# Designing a nanobody against HesB

The target is the Fe-S cluster assembly protein HesB from Bacilli.

Target sequence: MNITNEAIDFMKDALVEEEIKSVRICTEAGCCGPTLGLIVAAPEATDDVKDFNGLTFAVANDAEAMAENVTLDVESTEDGVSLVLRGLQQTC

Starting nanobody, numbered sequentially along its chain: EVQLVESGGGVVQPGGSLRLSCVASRITYTLGIVAWYRQTPGNQRDWLATILSSGSTYYADSVKGRFTVSRDNAKNTVYLQMNSLRPEDTALYYCRDEVRGYWGQGTLVTVSS

Co-folded model of the target and the binder:
Amino acid sequence: MNITNEAIDFMKDALVEEEIKSVRICTEAGCCGPTLGLIVAAPEATDDVKDFNGLTFAVANDAEAMAENVTLDVESTEDGVSLVLRGLQQTC
Amino acid sequence: EVQLVESGGGVVQPGGSLRLSCVASRITYTLGIVAWYRQTPGNQRDWLATILSSGSTYYADSVKGRFTVSRDNAKNTVYLQMNSLRPEDTALYYCRDEVRGYWGQGTLVTVSS
């Protein structure tokens, strides 16, 4: 899974008020079957964990295959900026 | 309670420039993700630009190339440099903390010949 510097910076800023300074990529139920989600949570024992200068980033073991070619990035729209998962395939 | 404070608004001619500033009401409050918005009477606030603590910037298409958001972390201040101003830019300008949701009271910009 790829993460842009902008996404790292965005997440670090967004967590300024949180006691937990970690995010976790995990599988979620979607309208077209399992998809990826990002939550504020501590890593679990089998997660693939990386540290980005004070941000802990964990990928759940069951999410690794789906996340392999996915990029976490920041996107601007007419309403502002948000985190996005680019390259996530949906089979719906 | 923290409020953001905008300053630097005023009256300018078309084609003119203004620099707005955004600070926090308390010196112990560190600005994080800050965005600029503007509002005309009877309309919702429109997003203009966002700056991260790192200095990364994002702009609405309507202001790209004319407005520049910047920050000075040593002064805990965010700026909006507005160039090539048009009458359509006349509005009340706000800064907002995007994480905590704090707004300022706004600073008025009037572009008039």

All structures and binding effects here are computed predictions, not experimental measurements.

## Step 1

Would Thr50Leu/Tyr58Phe hurt the nanobody's grip on the target?

No, it is predicted to improve it, and this variant becomes the parent for subsequent mutations. In CDR2, Leu50 keeps threonine's contact with target Val81, plausibly a better hydrophobic match. Phe58 retains target Val74, Ser76 and Val81 and adds Glu6. Neither mutation can be credited alone.

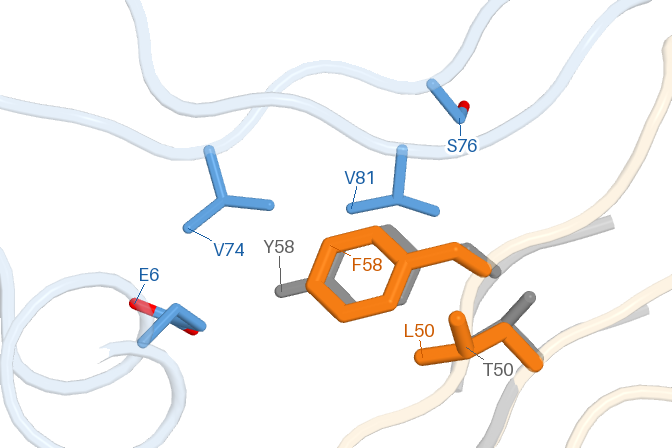
Thr50Leu/Tyr58Phe near Glu6, Val74, Ser76 and Val81, with old side chains gray, new ones orange and target residues blue. Only one of the repeated predictions is pictured each time, with dashes for its possible hydrogen bonds; only those that persist from model to model count as bonds in the text.

## Step 2

Is binding lost with Leu52Phe/Ser54Gly/Ser56Thr?

Yes, predicted binding declines sharply, leaving no reliable pose. In the parent's CDR2, Leu52 rests against target Asp9 and Phe10, Ser54 hydrogen-bonds to Asp9, and Ser56 grazes Glu6. Glycine removes the bonding hydroxyl, and phenylalanine may fit poorly.

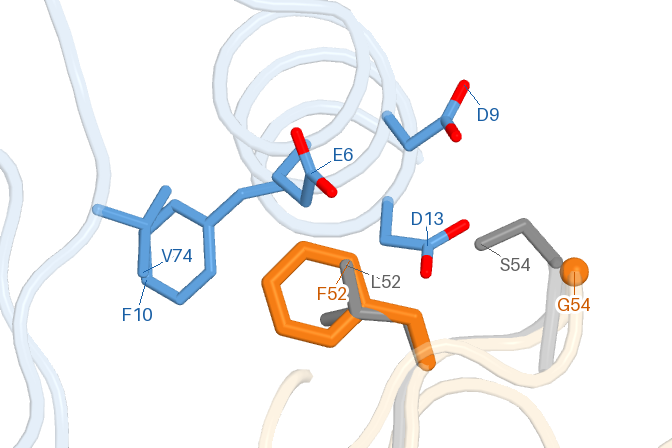
Leu52Phe/Ser54Gly overlaid on the parent's pose, near target Asp9 and Phe10.

## Step 3

Is Ser56Tyr harmful or helpful?

Very harmful in this parent, the prediction suggests. Ser56 only brushes target Glu6, and the variant cannot be placed with confidence, so the contacts do not explain the drop.

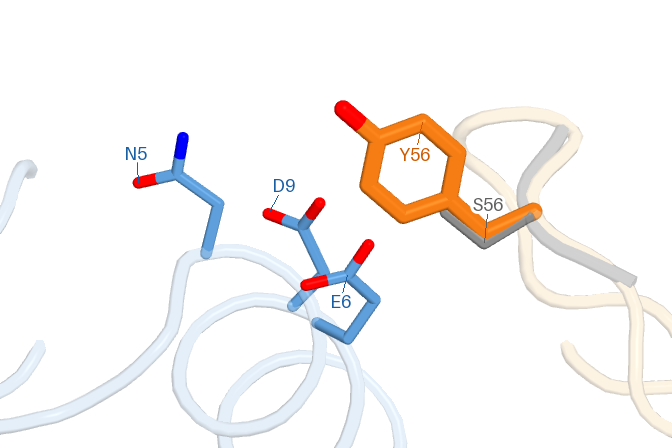
Ser56Tyr overlaid on the parent's pose, near target Asn5, Glu6 and Asp9.

## Step 4

Gain, loss or no change from Tyr59Leu/Val99Leu/Arg100Ala?

A large predicted loss, with no dependable pose. The binder's Tyr59 in CDR2 and Val99 in CDR3 make only marginal contact, but its Arg100 forms a salt bridge with target Glu17. Removing that charge is a plausible cause.

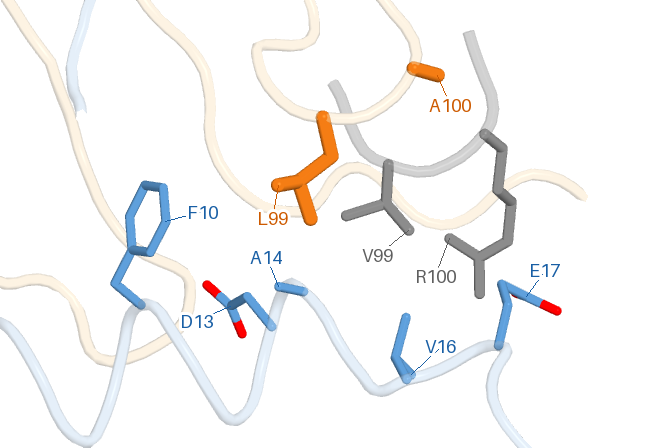
Val99Leu/Arg100Ala near target Ala14, Val16 and Glu17.

## Step 5

Does Ser53Arg/Val99Leu/Arg100Tyr hurt or help binding?

It hurts predicted binding badly, and the pose becomes uncertain. Ser53 in CDR2 hydrogen-bonds to target Asp13 through both backbone and side chain. Arginine complements the acid's charge but may be too long there, while Tyr100 gives up the salt bridge to target Glu17.

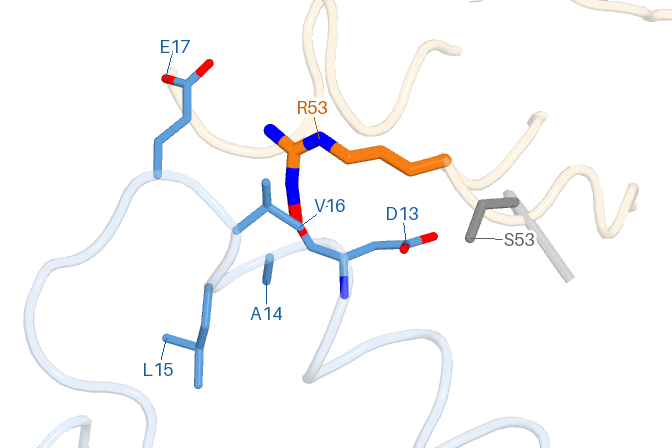
Ser53Arg near target Asp13, Ala14 and Glu17.

## Step 6

Could you tell me whether Ile33Arg/Ser54Tyr improves affinity?

No, predicted affinity drops steeply, and no convincing complex emerges. Ile33 in CDR1 lies against target Phe10 and Asp13. Arginine would put a charge beside the aromatic ring, and bulky Tyr54 may disrupt serine's bond to target Asp9.

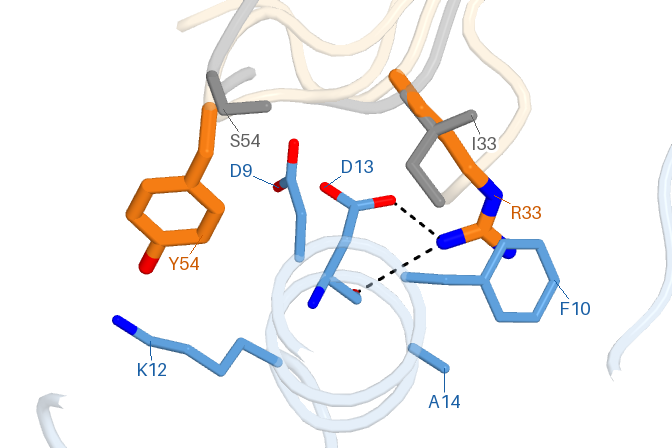
Ile33Arg/Ser54Tyr near target Asp9, Phe10 and Asp13.

## Step 7

Would Arg100Tyr alone hurt the binder's grip?

Yes, it is expected to weaken binding greatly, leaving the pose unresolved. Neutral tyrosine cannot replace arginine's salt bridge with target Glu17, which suggests that this pairing helps anchor CDR3.

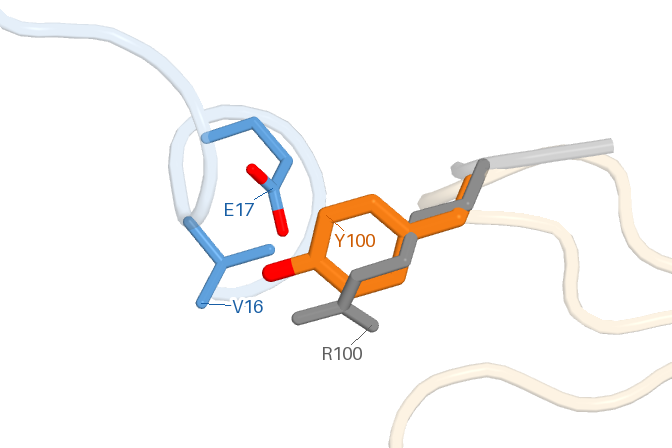
Arg100Tyr overlaid on the parent's pose, near target Val16 and Glu17.

## Step 8

Is binding lost with Ile33Ser/Ser53Phe/Ser56Ile?

Yes, computed binding falls far, with no trustworthy pose. Ser33 offers less nonpolar surface to target Phe10, and Phe53 lacks the hydroxyl that bonds to target Asp13. Either could matter, as could Ile56 near target Glu6.

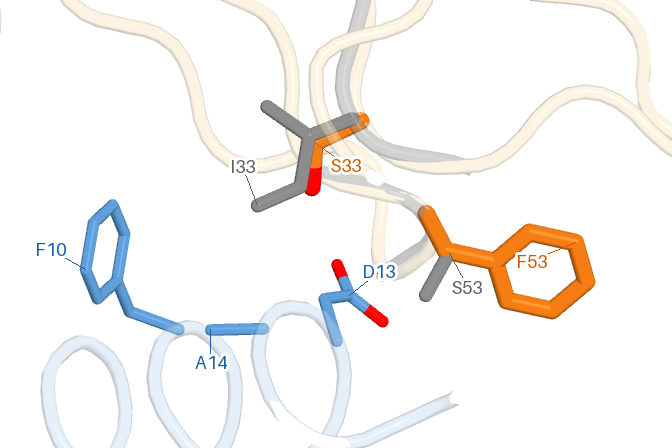
Ile33Ser/Ser53Phe overlaid on the parent's pose, near target Phe10 and Asp13.

## Step 9

Is Leu50Ile/Ser56Ala/Val99Gly harmful or helpful?

Very harmful, as modelled, and the binder's placement is unclear. Isoleucine branches closer to the backbone than Leu50 and may meet target Val81 less well. The binder's Ser56 and Val99 make only light contacts, though glycine might loosen CDR3.

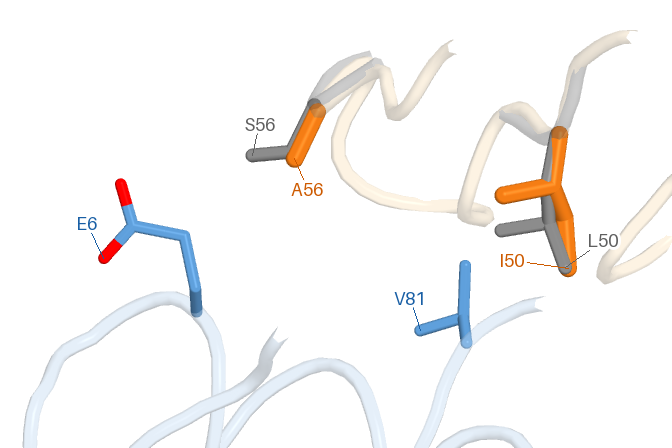
Leu50Ile/Ser56Ala overlaid on the parent's pose, near target Glu6 and Val81.

## Step 10

Gain, loss or no change from Leu50Pro?

A heavy predicted loss, without a credible pose. Proline lacks leucine's reach toward target Val81 and has no backbone amide hydrogen, so it may also distort the start of CDR2.

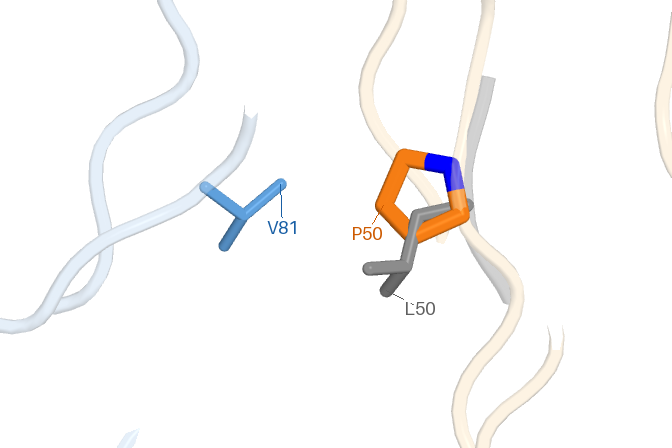
Leu50Pro overlaid on the parent's pose, near target Val81.

## Step 11

Does Gly32Tyr hurt or help binding?

It helps predicted binding, and the variant becomes the parent. Gly32 in CDR1 has no lasting target contact, whereas tyrosine lies against target Asp13 and Val16. The binder's Ile33 also gains target Ala14, and its Val99 settles against Val16. The ring probably fills unused space beside the target's helix.

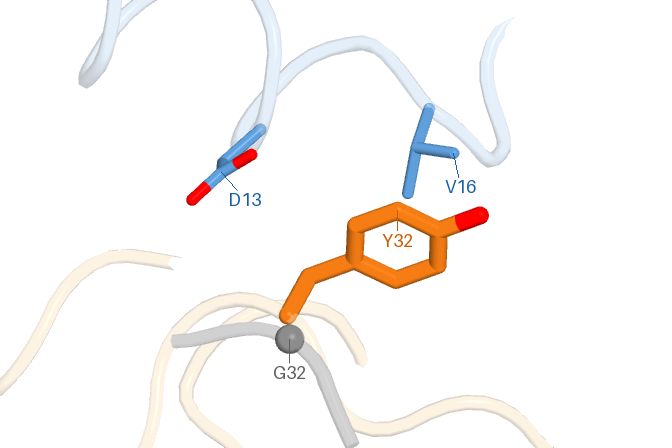
Gly32Tyr near target Asp13 and Val16.

## Step 12

Would you say that Ile33Leu/Ser54Asp/Tyr59Pro improves affinity?

No, expected affinity plunges, and no firm pose remains. Asp54 would face target Asp9 with a like charge where serine offers a hydrogen bond. Leu33 may alter the fit against target Phe10, and Pro59 may strain the binder's backbone.

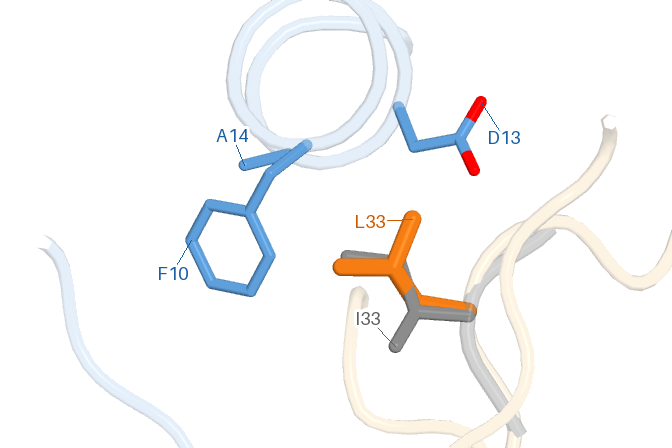
Ile33Leu overlaid on the parent's pose, near target Phe10, Asp13 and Ala14.

## Step 13

Would Thr30Arg/Ser56Tyr/Phe58Tyr hurt the binder's grip?

No, it is predicted to improve it, and all three mutations enter the parent. Where serine only skims the surface, Tyr56 lies against target Asn5, Glu6 and Asp9. The restored Tyr58 keeps target Val74, Ser76 and Val81 but releases Glu6. In CDR1, neither Thr30 nor Arg30 makes steady contact.

Ser56Tyr alone does badly in step 3, so context evidently matters. The binder's Arg30, Tyr32 or Tyr58 could make the difference.

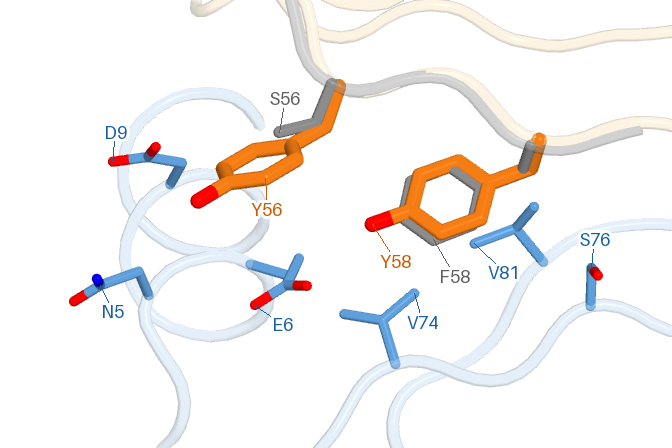
Ser56Tyr/Phe58Tyr near target Asn5, Glu6, Asp9, Val74, Ser76 and Val81.

## Step 14

Is binding lost with Ser54His/Tyr58Ser?

Yes, modelled binding declines severely, and the pose is in doubt. Ser58 is probably too small to cover target Val74 and Val81, while His54 may not reproduce serine's hydrogen bond to target Asp9.

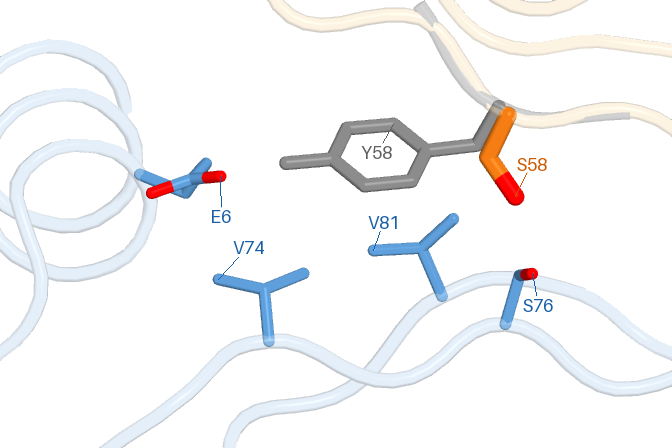
Tyr58Ser overlaid on the parent's pose, near target Val74, Ser76 and Val81.

## Step 15

Is Leu52Arg/Tyr56Ala/Arg100Thr harmful or helpful?

Harmful, by prediction, and the binder docks differently. Arg52 trades leucine's contacts with target Asp9 and Phe10 for salt bridges to Glu17 and Glu18. Ala56 has no stable contact, and Thr100 makes a backbone hydrogen bond with target Leu83 instead of pairing with Glu17. The new contacts apparently do not repay those lost.

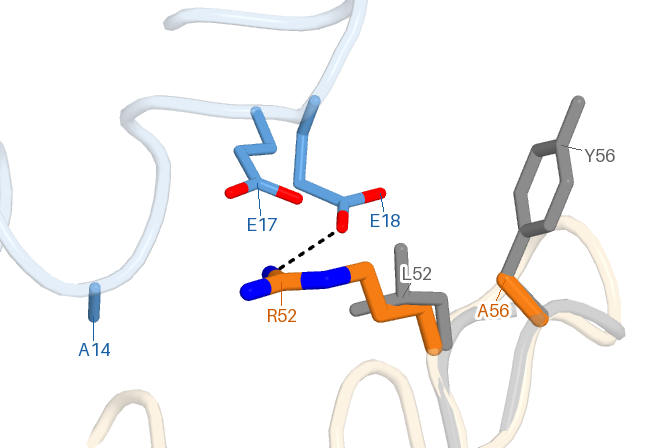
Leu52Arg/Tyr56Ala with the parent overlaid on the new pose, showing target Ala14, Glu17 and Glu18.

## Step 16

Gain, loss or no change from Ser53Phe/Tyr56Val?

A large computed loss. Phe53 keeps only the backbone hydrogen bond to target Asp13, and Val56 scarcely reaches target Asp9. The binder's Ser54 also loses its hold on Asp9, and its Tyr32 leaves Asp13. Framework Trp47 gains target Thr77, seemingly too little to offset the loosened helix contacts.

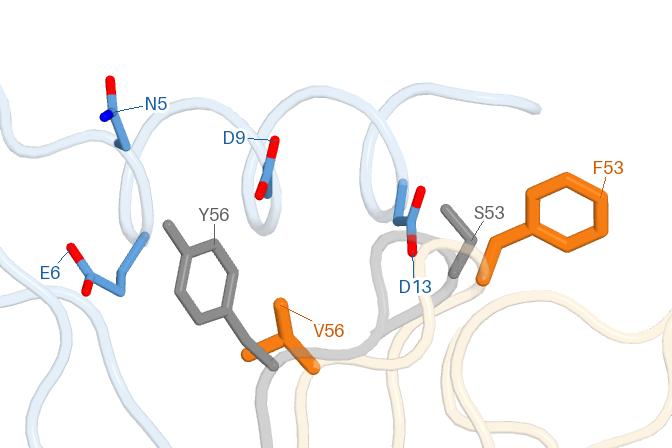
Ser53Phe/Tyr56Val near target Asn5, Glu6, Asp9 and Asp13.

## Step 17

Does Tyr58Gly hurt or help binding?

It hurts predicted binding greatly, leaving no well-defined complex. Glycine removes the whole side chain that covers target Val74, Ser76 and Val81. This lone mutation suggests that the ring is a major support.

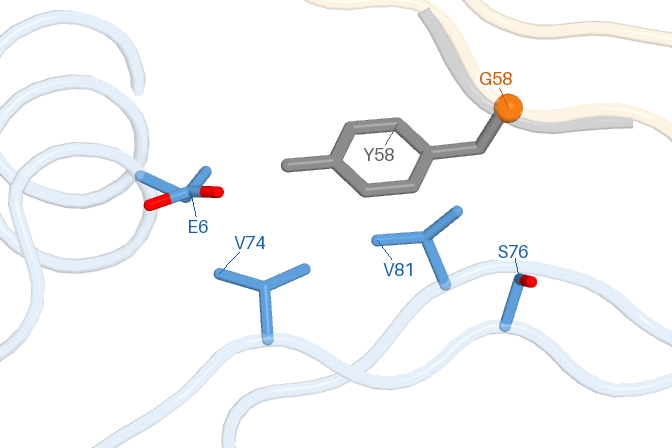
Tyr58Gly overlaid on the parent's pose, near target Val74, Ser76 and Val81.

## Step 18

Can you tell whether Leu52Val/Tyr58Ser/Arg100Lys improves affinity?

Predicted affinity drops a long way, and the pose is unreliable. Val52 has less reach toward target Phe10, and Ser58 leaves no ring for target Val74 and Val81. Lys100 keeps a positive charge for target Glu17, but its own effect cannot be separated.

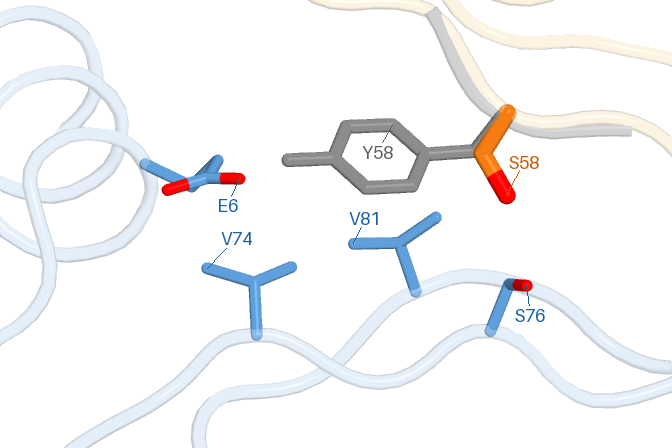
Tyr58Ser overlaid on the parent's pose, near target Glu6, Val74, Ser76 and Val81.

## Step 19

Would Leu52Tyr/Val99Ile hurt the binder's grip?

Yes, it is predicted to weaken binding greatly, and the pose shifts. Tyr52 meets target Glu17 and Glu18 rather than Asp9 and Phe10. Ile99 exchanges contact with target Val16 for a backbone hydrogen bond to Leu83. Leucine's shape may suit the original site best, though position 52 is never mutated alone.

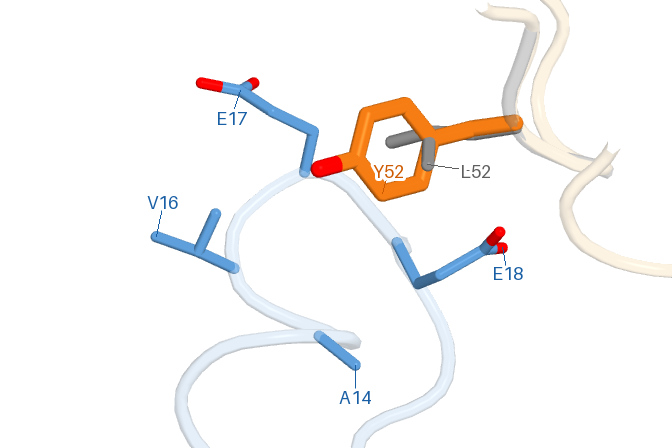
Leu52Tyr with the parent overlaid on the new pose, near target Glu17 and Glu18.

## What the target wants

The best design comes from step 13. It carries Thr30Arg/Gly32Tyr/Thr50Leu/Ser56Tyr, has a confidently modelled interface and is predicted to bind far better than the start.

Final sequence: EVQLVESGGGVVQPGGSLRLSCVASRITYRLYIVAWYRQTPGNQRDWLALILSSGYTYYADSVKGRFTVSRDNAKNTVYLQMNSLRPEDTALYYCRDEVRGYWGQGTLVTVSS

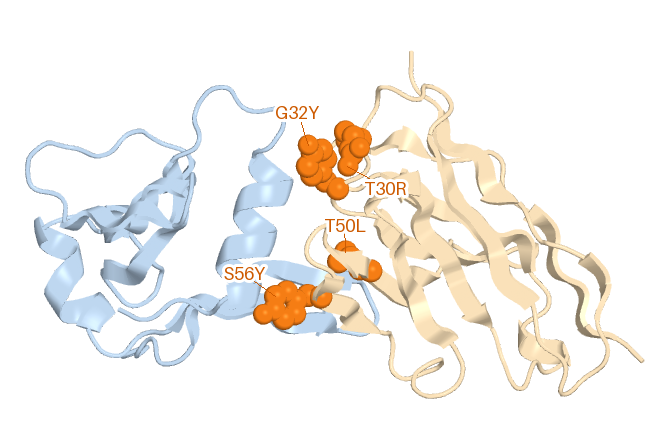
The final complex, with the target pale blue, the binder pale orange and side chains that differ from the start as orange spheres.

Along the target's acidic helix and the following loop, the predictions favor small hydrogen-bonding side chains and a positive charge. The binder's Ser53, Ser54 and Arg100 pair with target Asp13, Asp9 and Glu17, respectively. Its aliphatic Ile33 and Leu52 cover target Phe10, while its Tyr32 reaches target Asp13 and Val16.

On the target's strands, they favor the binder's Leu50 against Val81, alongside framework Trp47, and an aromatic ring at binder position 58 over Val74, Ser76 and Val81. The binder's Tyr56 extends the helix contact, but is favored only in combination with other mutations.

The predictions argue against removing the ring at 58 or the charge at 100, and against proline at 50. Variants that replace binder residues 33, 52, 53 or 54 also fare worse, although each carries several mutations, so individual blame remains uncertain.